Reviewing a minibinder against SarZ

The surface this binder covers on SarZ, a bacterial HTH-type transcriptional regulator, is mostly helical. One helix presents aromatic and sulfur-containing side chains, and beside it lies a hydrophobic patch bordered by charged and polar residues. The binder is a helical protein of 77 residues.

Target sequence: MSKVKNPTDEVLLLKNQICFSLYSSMHRLMKIYRPLLAAVGLTYPQYIVMLVLWEEEESTVSGLGDRLQLDSGTLTPLLKRLEQGGLIQRKRNPDDERVVIVSLTKNGKQLREKAKSIPEQIFCLSGIEEKQAIQLKEILDHFAST

Starting binder sequence: SDRLYRRLFRKLFALLRGASPKDFFRALVGHFFFAEENPDDDDEEAEEAFARFLRAYLKRNGIPFSEERFREIFGLQ

Folding the sequences together gives this model.
């Protein structure tokens, strides 16, 4: 016999299952990403910072935070490691010293070519078809925006 | 490791029960960022490091949580 038939309990369980599915999927994706990213010298958090900078070439710490939905306290250690690795540089805006500008170095720009195959390799290893991947991304982006 | 990931997820979920979906998702992102930057295996030091990171992360991001529940879940003073 079920211990509980309360509709409120069922709503809470459904919510948890959605969260667990997201967790389980991301956990698996990290396992797939990890060896591919290691081959180009990046962790996943570093990789998504680089993805933004490969689009924009230059940003601010706050701009990166807005794009990645990360606070500066979480982002700063990532940026320090990327700078120590020679992939980015950070400098204060001469017109407003509170603003820190983040830009790609020559090595950071060149790394993009080595990373070009990663998105395709992720799809292949995940087993998700391209059309389904596009639909999934749209669903997840909508979910994350609310 | 898979065991550490699952154990930390369960603790995160227990701490943030009843949080908004947005707040829970932001906390989950923090969990993955920590785990990928600190790939140590299942041990007590890894869990303590996660607890310290998580507490600071939740506060910086304005994600509400119970300090008492946090200490109970992570076994801290």
């Amino acid at each position: 016999m079920s211990k509980v038939k309360n509709p409120t309990d069922e709503v809470l369980l459904l919510k948890n299952q959605i969260c667990f599915s997201l967790y389980s999927s991301m956990h698996r994706l990290m396992k797939i990403y990890r060896p591919l990213l290691a081959a180009v010298g990046l962790t996943y958090p570093q990789y998504i910072v680089m993805l933004v900078l490969w689009e924009e070439e230059e940003s601010t710490v706050s701009g990166l935070g807005d794009r990645l939905q990360l606070d500066s306290g979480t982002l700063t250690p990532l940026l320090k490691r990327l700078e120590q690795g020679g992939l980015i540089q950070r400098k204060r805006n001469p017109d407003d010293e509170r603003v820190v500008i983040v830009s790609l170095t020559k090595n950071g720009k060149q790394l993009r070519e080595k990373a070009k195959s990663i998105p395709e390799q992720i799809f292949c290893l995940s087993g998700i078809e391209e059309k389904q991947a596009i639909q999934l991304k749209e669903i997840l982006d909508h979910f994350a925006s609310t | 490791s898979d065991r550490l990931y699952r154990r930390l997820f369960r603790k995160l979920f227990a701490l943030l029960r009843g949080a908004s979906p947005k707040d829970f998702f932001r906390a989950l992102v923090g969990h993955f960022f920590f785990a990928e930057e600190n790939p140590d295996d299942d041990d007590e030091e890894a869990e303590e490091a996660f607890a310290r990171f998580l507490r600071a992360y939740l506060k910086r991001n304005g994600i509400p949580f119970s300090e008492e529940r946090f200490r109970e879940i992570f076994g801290l003073q």

Every structure and effect described here is computed, and none is measured. Each variant is built on the working design, initially the starting sequence, and replaces it only when predicted to bind better.

The first variant alters the binder by Glu37→Val, and its predicted grip on the target is greatly loosened. On binder helix 2, Glu37 forms a salt bridge with target Arg81, hydrogen-bonds to Thr43 and rests against Pro45 and Leu78. Valine can make neither polar interaction, which probably explains the loss, although the variant cannot be placed reliably on the target.

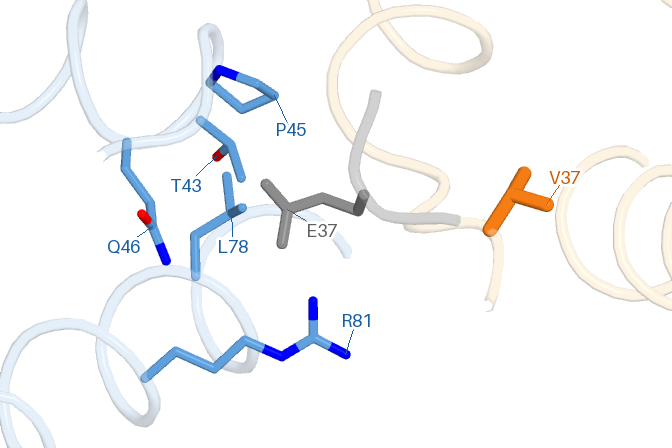
Glu37→Val laid onto the earlier design's pose, with the old side chain gray, the new one orange, and target residues including Thr43 and Arg81 blue. The close-ups each come from a single predicted structure, whose polar contacts are dashed; the text counts only contacts that most of the models share.

Relative to the working design, Phe9→Met with Glu36→Tyr makes the modelled interaction weaker. Binder Met9 keeps target Tyr23 but loses Phe20, while binder Tyr36 trades a salt bridge with target Arg34 for a hydrogen bond to His27. Either the lost aromatic packing or the lost charge pair could be responsible.

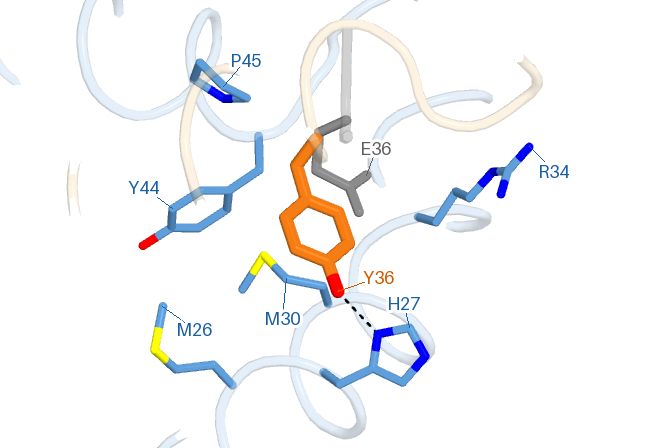
Glu36→Tyr with target His27, Met30, Arg34 and Pro45.

Should Arg6→Leu be adopted, the target is expected to be held about equally tightly. On binder helix 1, Arg6 has a backbone-mediated hydrogen bond with target Tyr23, a residue that leucine only grazes. The arginine's charge seems to matter little.

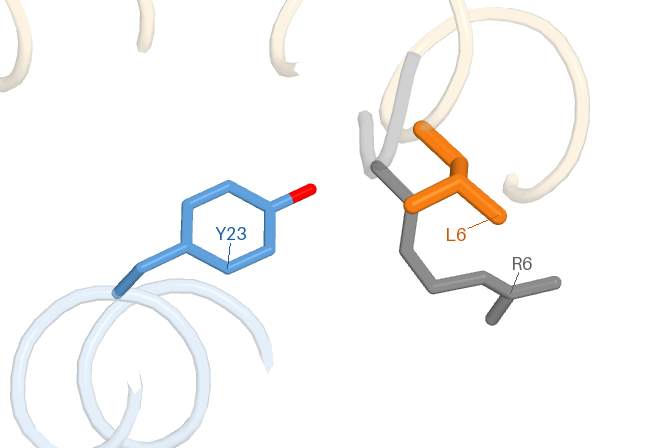
Arg6→Leu with target Tyr23.

Changing the binder by Phe9→Tyr and Tyr57→Lys loosens its predicted grip. Binder Tyr9, like methionine before it, loses target Phe20. On binder helix 3, Lys57 gains a salt bridge with target Asp71, but nearby binder Arg60 loses its packing against Asp71 and its hydrogen bond to target Thr74. The two positive side chains may compete, though their effect cannot be separated from that of position 9.

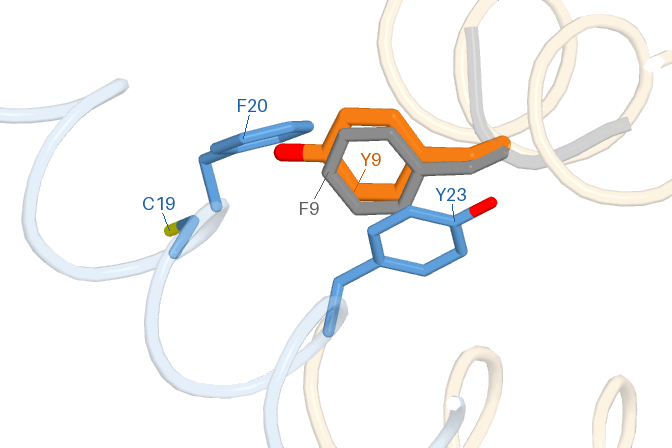
Phe9→Tyr with target Cys19, Phe20 and Tyr23.

Compared with the working design, Tyr57→Phe with Gln77→Asn leaves the computed interaction about as strong. Either ring at binder position 57 only brushes target Asp71 and Thr74, so the hydroxyl appears dispensable. The binder's last residue has no lasting target contact in either form.

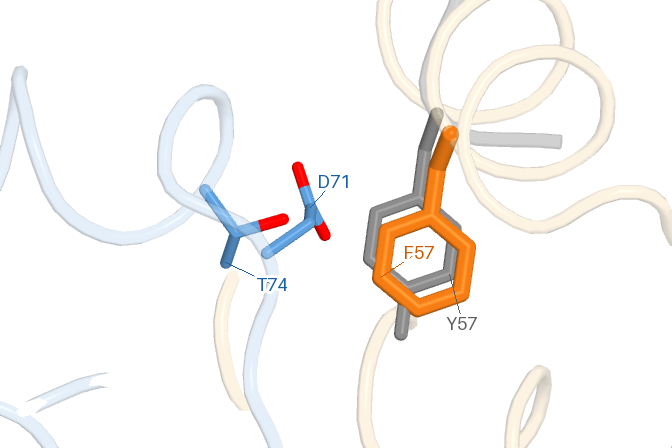
Tyr57→Phe with target Asp71 and Thr74.

With Pro39→Gln in place, the target is predicted to be held much as before. This binder loop position, previously without a stable contact, now lies against target Arg34 and hydrogen-bonds to it, while binder Tyr5 slips off target Tyr23. A hydrogen bond at the rim may gain little over one to water.

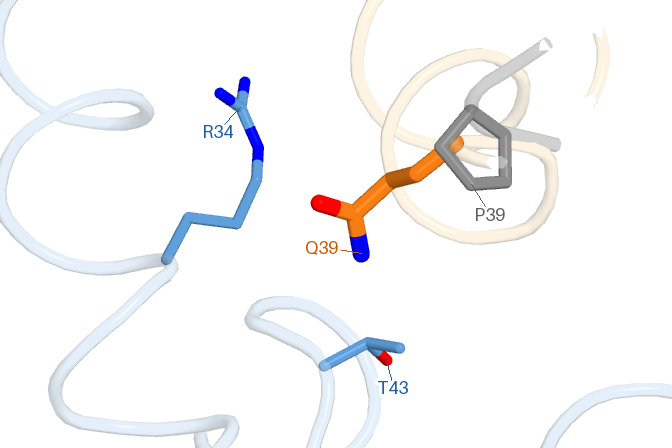
Pro39→Gln with target Arg34 and Thr43.

The binder is next altered by Phe32→Trp, and its modelled grip stays about as it was. On binder helix 2, Phe32 lies across target Tyr23, Met26, His27 and Met30. The larger indole keeps both methionines but leaves the other two for target Tyr44, Pro45 and Ile48, and binder Phe33 exchanges target Ile48 for Thr74. Packing seems to be redistributed without net benefit.

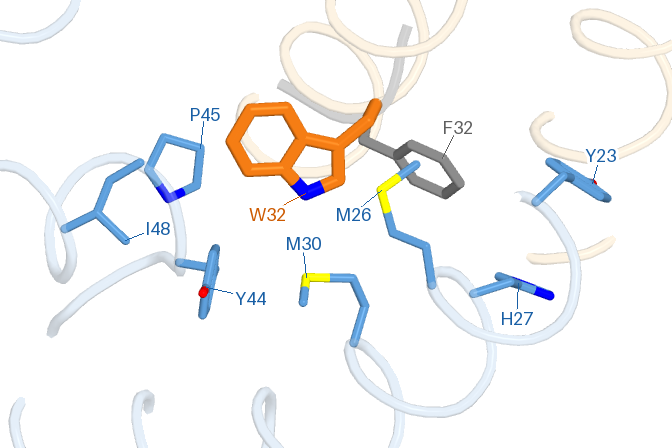
Phe32→Trp with target Tyr23, Met26, Met30, Tyr44 and Ile48.

Relative to the working design, Leu12→Met makes the predicted interaction neither clearly stronger nor weaker. Neither side chain on binder helix 1 consistently reaches the target, and both are hydrophobic residues that suit a helix.

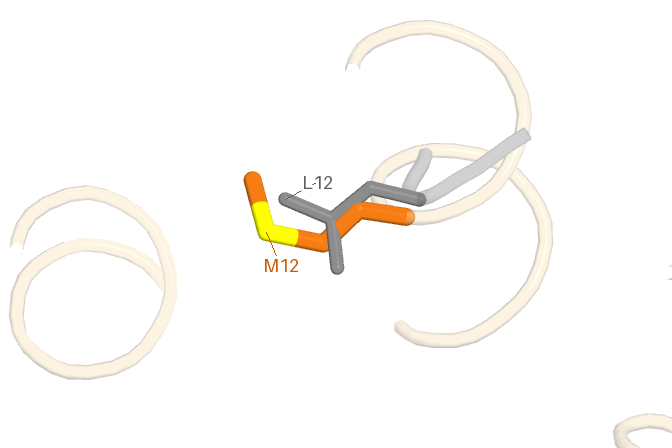
Leu12→Met, with no target residue close enough to be drawn.

Should Tyr5→Leu and Phe13→His be adopted, the expected hold on the target is about the same. Binder Leu5 gives up most of the tyrosine's contact with target Tyr23 and His27. Binder His13 turns a glancing contact with target Asn16 into a hydrogen bond, and binder Leu28 picks up target Leu22. These effects may cancel, or each may be small.

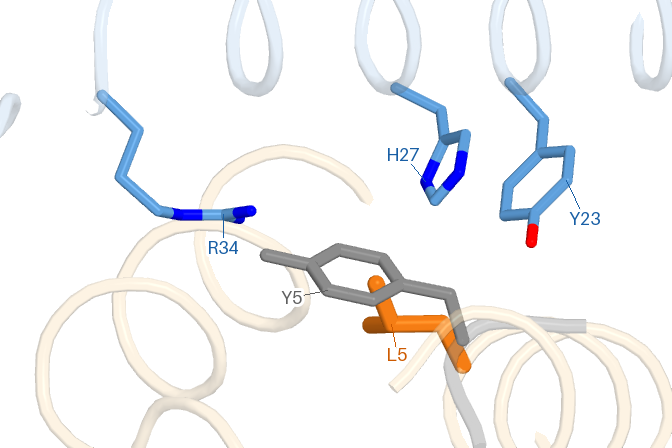
Tyr5→Leu with target Tyr23, His27 and Arg34.

Altering the binder by Phe33→Ile and Glu36→Ile greatly loosens its predicted grip. Binder Phe33 ordinarily sits among target Pro45, Ile48, Leu70 and Leu78, while binder Glu36 pairs with target Arg34. The variant has no trustworthy placement, and neither change is isolated. Isoleucine lacks both the ring's reach and the acid's charge, and its branching near the backbone may also strain helix 2.

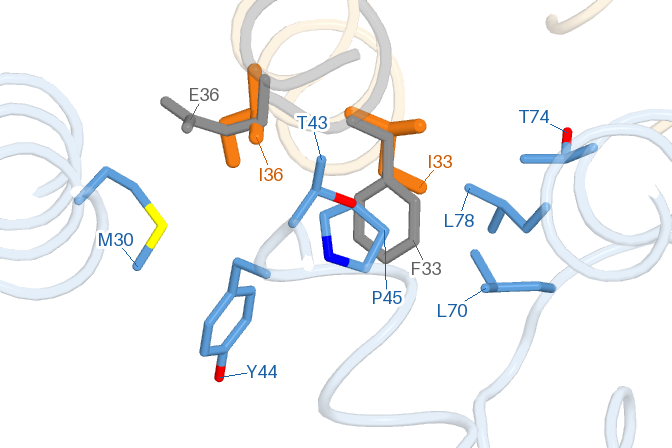
Phe33→Ile and Glu36→Ile with target Met30, Pro45, Leu70 and Leu78.

Against the working design, Leu28→Asn makes the computed interaction weaker. On binder helix 2, Leu28 presses against target Tyr23, which asparagine scarcely reaches. As the only change, it suggests that this ring needs a nonpolar partner here, and that a polar amide is a poor substitute.

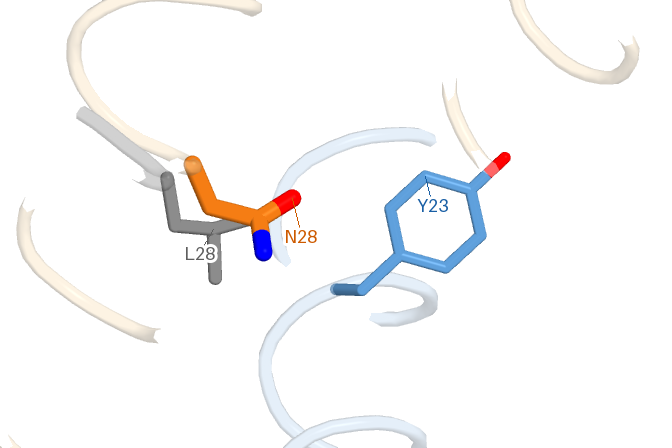
Leu28→Asn with target Tyr23.

If Asp2→Asn and Glu37→Thr are adopted, the target is predicted to be held more weakly. Binder Asn2 loses the salt bridge to target Lys31 and has only a backbone hydrogen bond with His27. Binder Thr37 loses the bonds to target Thr43 and Arg81. Either missing charge could matter, and the contacts do not show why this variant suffers less than the one with Val37.

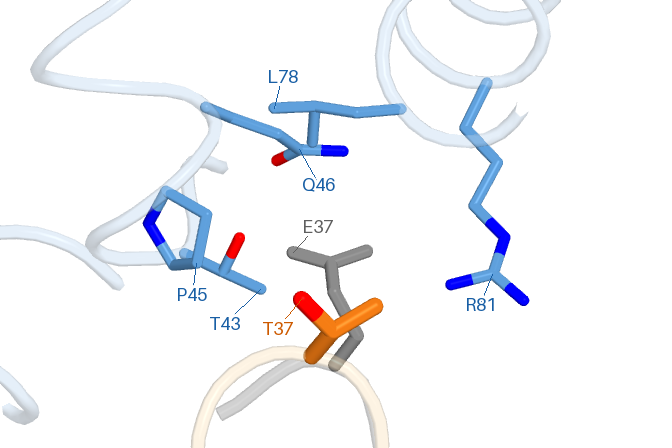
Glu37→Thr with target Thr43, Pro45 and Arg81.

The binder is altered by Pro21→Leu, and its predicted grip is thereby tightened. Near the start of binder helix 2, proline has no persistent target contact, whereas leucine settles against target Lys15 and Ile18. Binder Arg17 and Lys22 gain backbone-mediated hydrogen bonds with target Lys15 and Thr146 respectively, and binder Phe25 meets target Leu22, although binder Tyr5 loses its packing with target Tyr23. Leucine plausibly extends the hydrophobic interface, and removing proline may let the neighbouring backbone adjust. This variant becomes the working design.

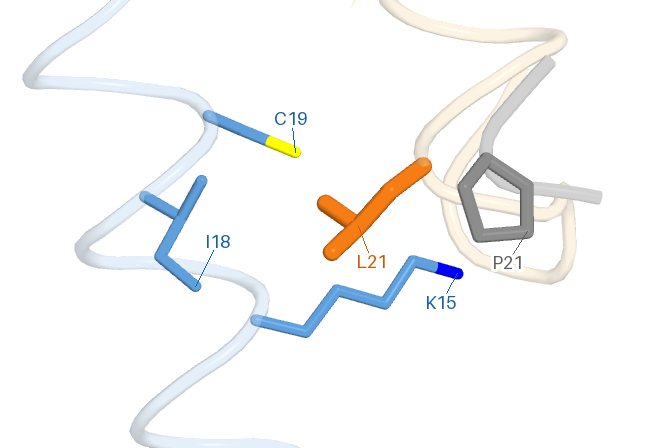
Pro21→Leu with target Lys15, Ile18 and Cys19.

Relative to this new working design, Phe24→Leu with Glu36→Asp makes the modelled interaction much weaker. Binder Leu24 still touches target Cys19. Binder Asp36 keeps target Met30, Pro45 and the Arg34 salt bridge, and adds a hydrogen bond to the backbone of Tyr44. These local contacts do not explain the drop. Elsewhere, binder Arg17 and Lys22 lose their new hydrogen bonds and binder Leu28 leaves target Met26, so the smaller side chains may shift how the helix sits.

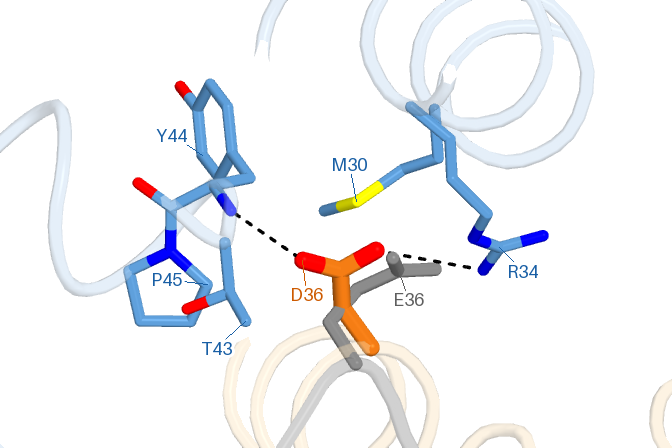
Glu36→Asp with target Met30, Arg34, Tyr44 and Pro45.

Should Phe32→Tyr and Glu37→Lys be adopted, the target is expected to be held far more weakly. Binder Tyr32 retains most of the ring's packing and adds hydrogen bonding to target Tyr23 and His27. Binder Lys37 loses the glutamate's interactions and brings a positive charge near target Arg81. Given the valine result, position 37 is the likelier cause.

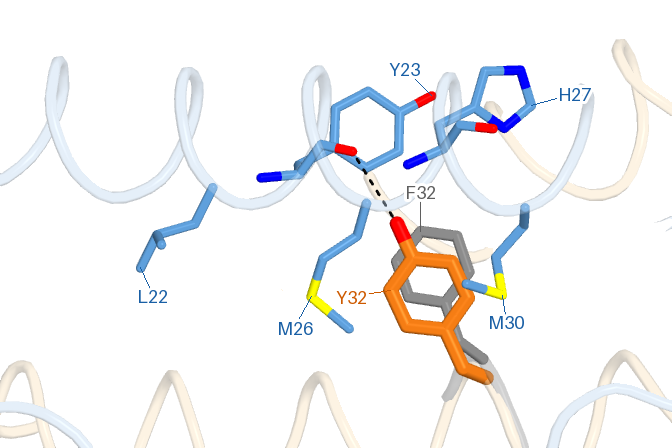
Phe32→Tyr with target Tyr23, Met26, His27 and Met30.

Changing the binder by Val29→Trp keeps its computed grip roughly as it was. Valine on binder helix 2 only skims target Met26, while tryptophan lies against Met26, Tyr44, Ile48 and Leu70 and hydrogen-bonds to the backbone of Leu68. However, binder Phe13, Arg17 and Leu21 lose contacts with target Cys19, Lys15 and Ile18 respectively. Making room for the indole may cost as much as it gains.

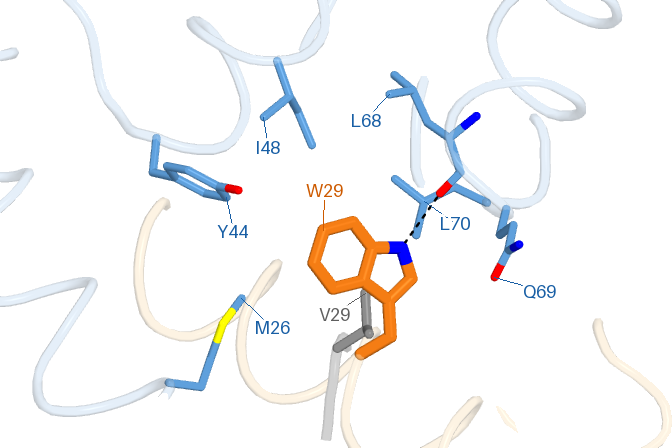
Val29→Trp with target Met26, Tyr44, Ile48, Leu68 and Leu70.

Compared with the working design, His31→Tyr leaves the predicted interaction about as strong. Tyrosine on binder helix 2 makes fuller contact with target Tyr23 than histidine does, but binder Asp2 and Tyr5 lose contacts with target His27, which may offset the gain.

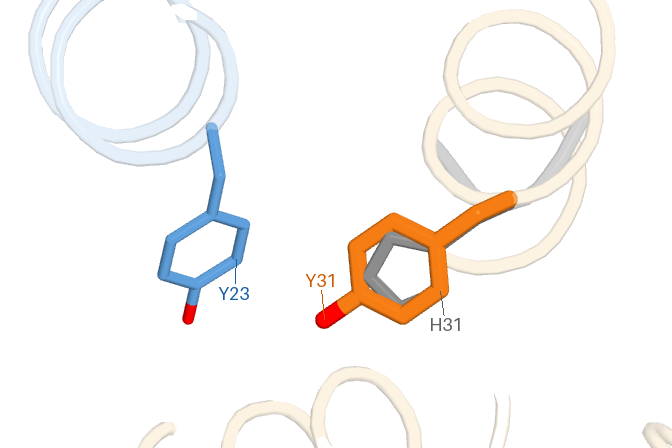
His31→Tyr with target Tyr23.

With Lys22→Arg and His31→Met adopted, the target is predicted to be held more tightly. Binder Arg22 touches target Thr146 and hydrogen-bonds to its backbone, just as lysine does. Binder Met31 fits against target Tyr23, and binder Tyr5 regains its packing with that ring. Flexible methionine may cover Tyr23 without disturbing the His27 contacts, but neither change is tested alone. Both are carried forward.

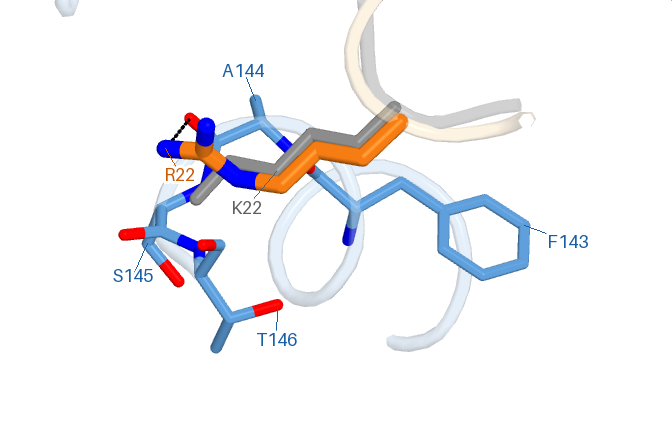
Lys22→Arg with target Phe143, Ala144, Ser145 and Thr146.

The best design overall carries Pro21→Leu, Lys22→Arg and His31→Met. It is predicted to bind far better than the starting design, and its interface is modelled with confidence.

Final binder sequence: SDRLYRRLFRKLFALLRGASLRDFFRALVGMFFFAEENPDDDDEEAEEAFARFLRAYLKRNGIPFSEERFREIFGLQ

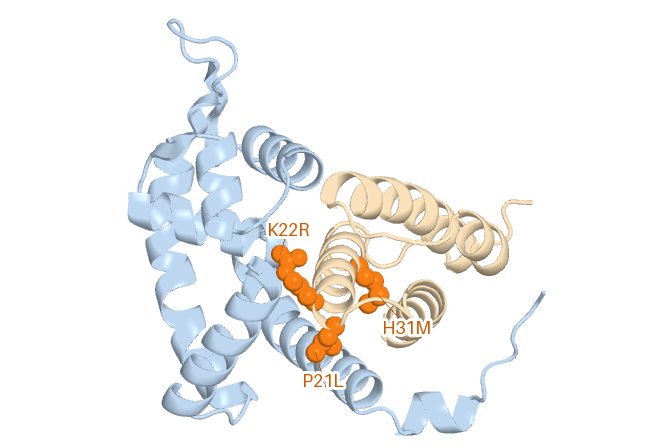
The whole final complex, with the target pale blue, the binder pale orange and the side chains that differ from the start as orange spheres.

For this surface, the predictions favor a binder whose helix 2 carries most of the interface, with a long nonpolar face ending in two glutamates. Binder Glu37, facing target Arg81 and Thr43, has the clearest support. Binder Glu36 facing target Arg34, and the binder's phenylalanines at 9, 24 and 33, also look worth keeping, though that evidence comes from paired changes. The predictions favor leucine at binder position 21 against target Lys15 and Ile18, leucine at 28 against target Tyr23, and binder Met31 together with Arg22. Binder position 32 accepts phenylalanine or tryptophan over the target's methionines.

The predictions disfavor removing or reversing the charge at binder position 37, putting a polar amide at 28, and shrinking 24 and 36 together. Larger rings at 29, 31 and 32 bring no clear predicted gain, and each makes its new contacts while others are lost.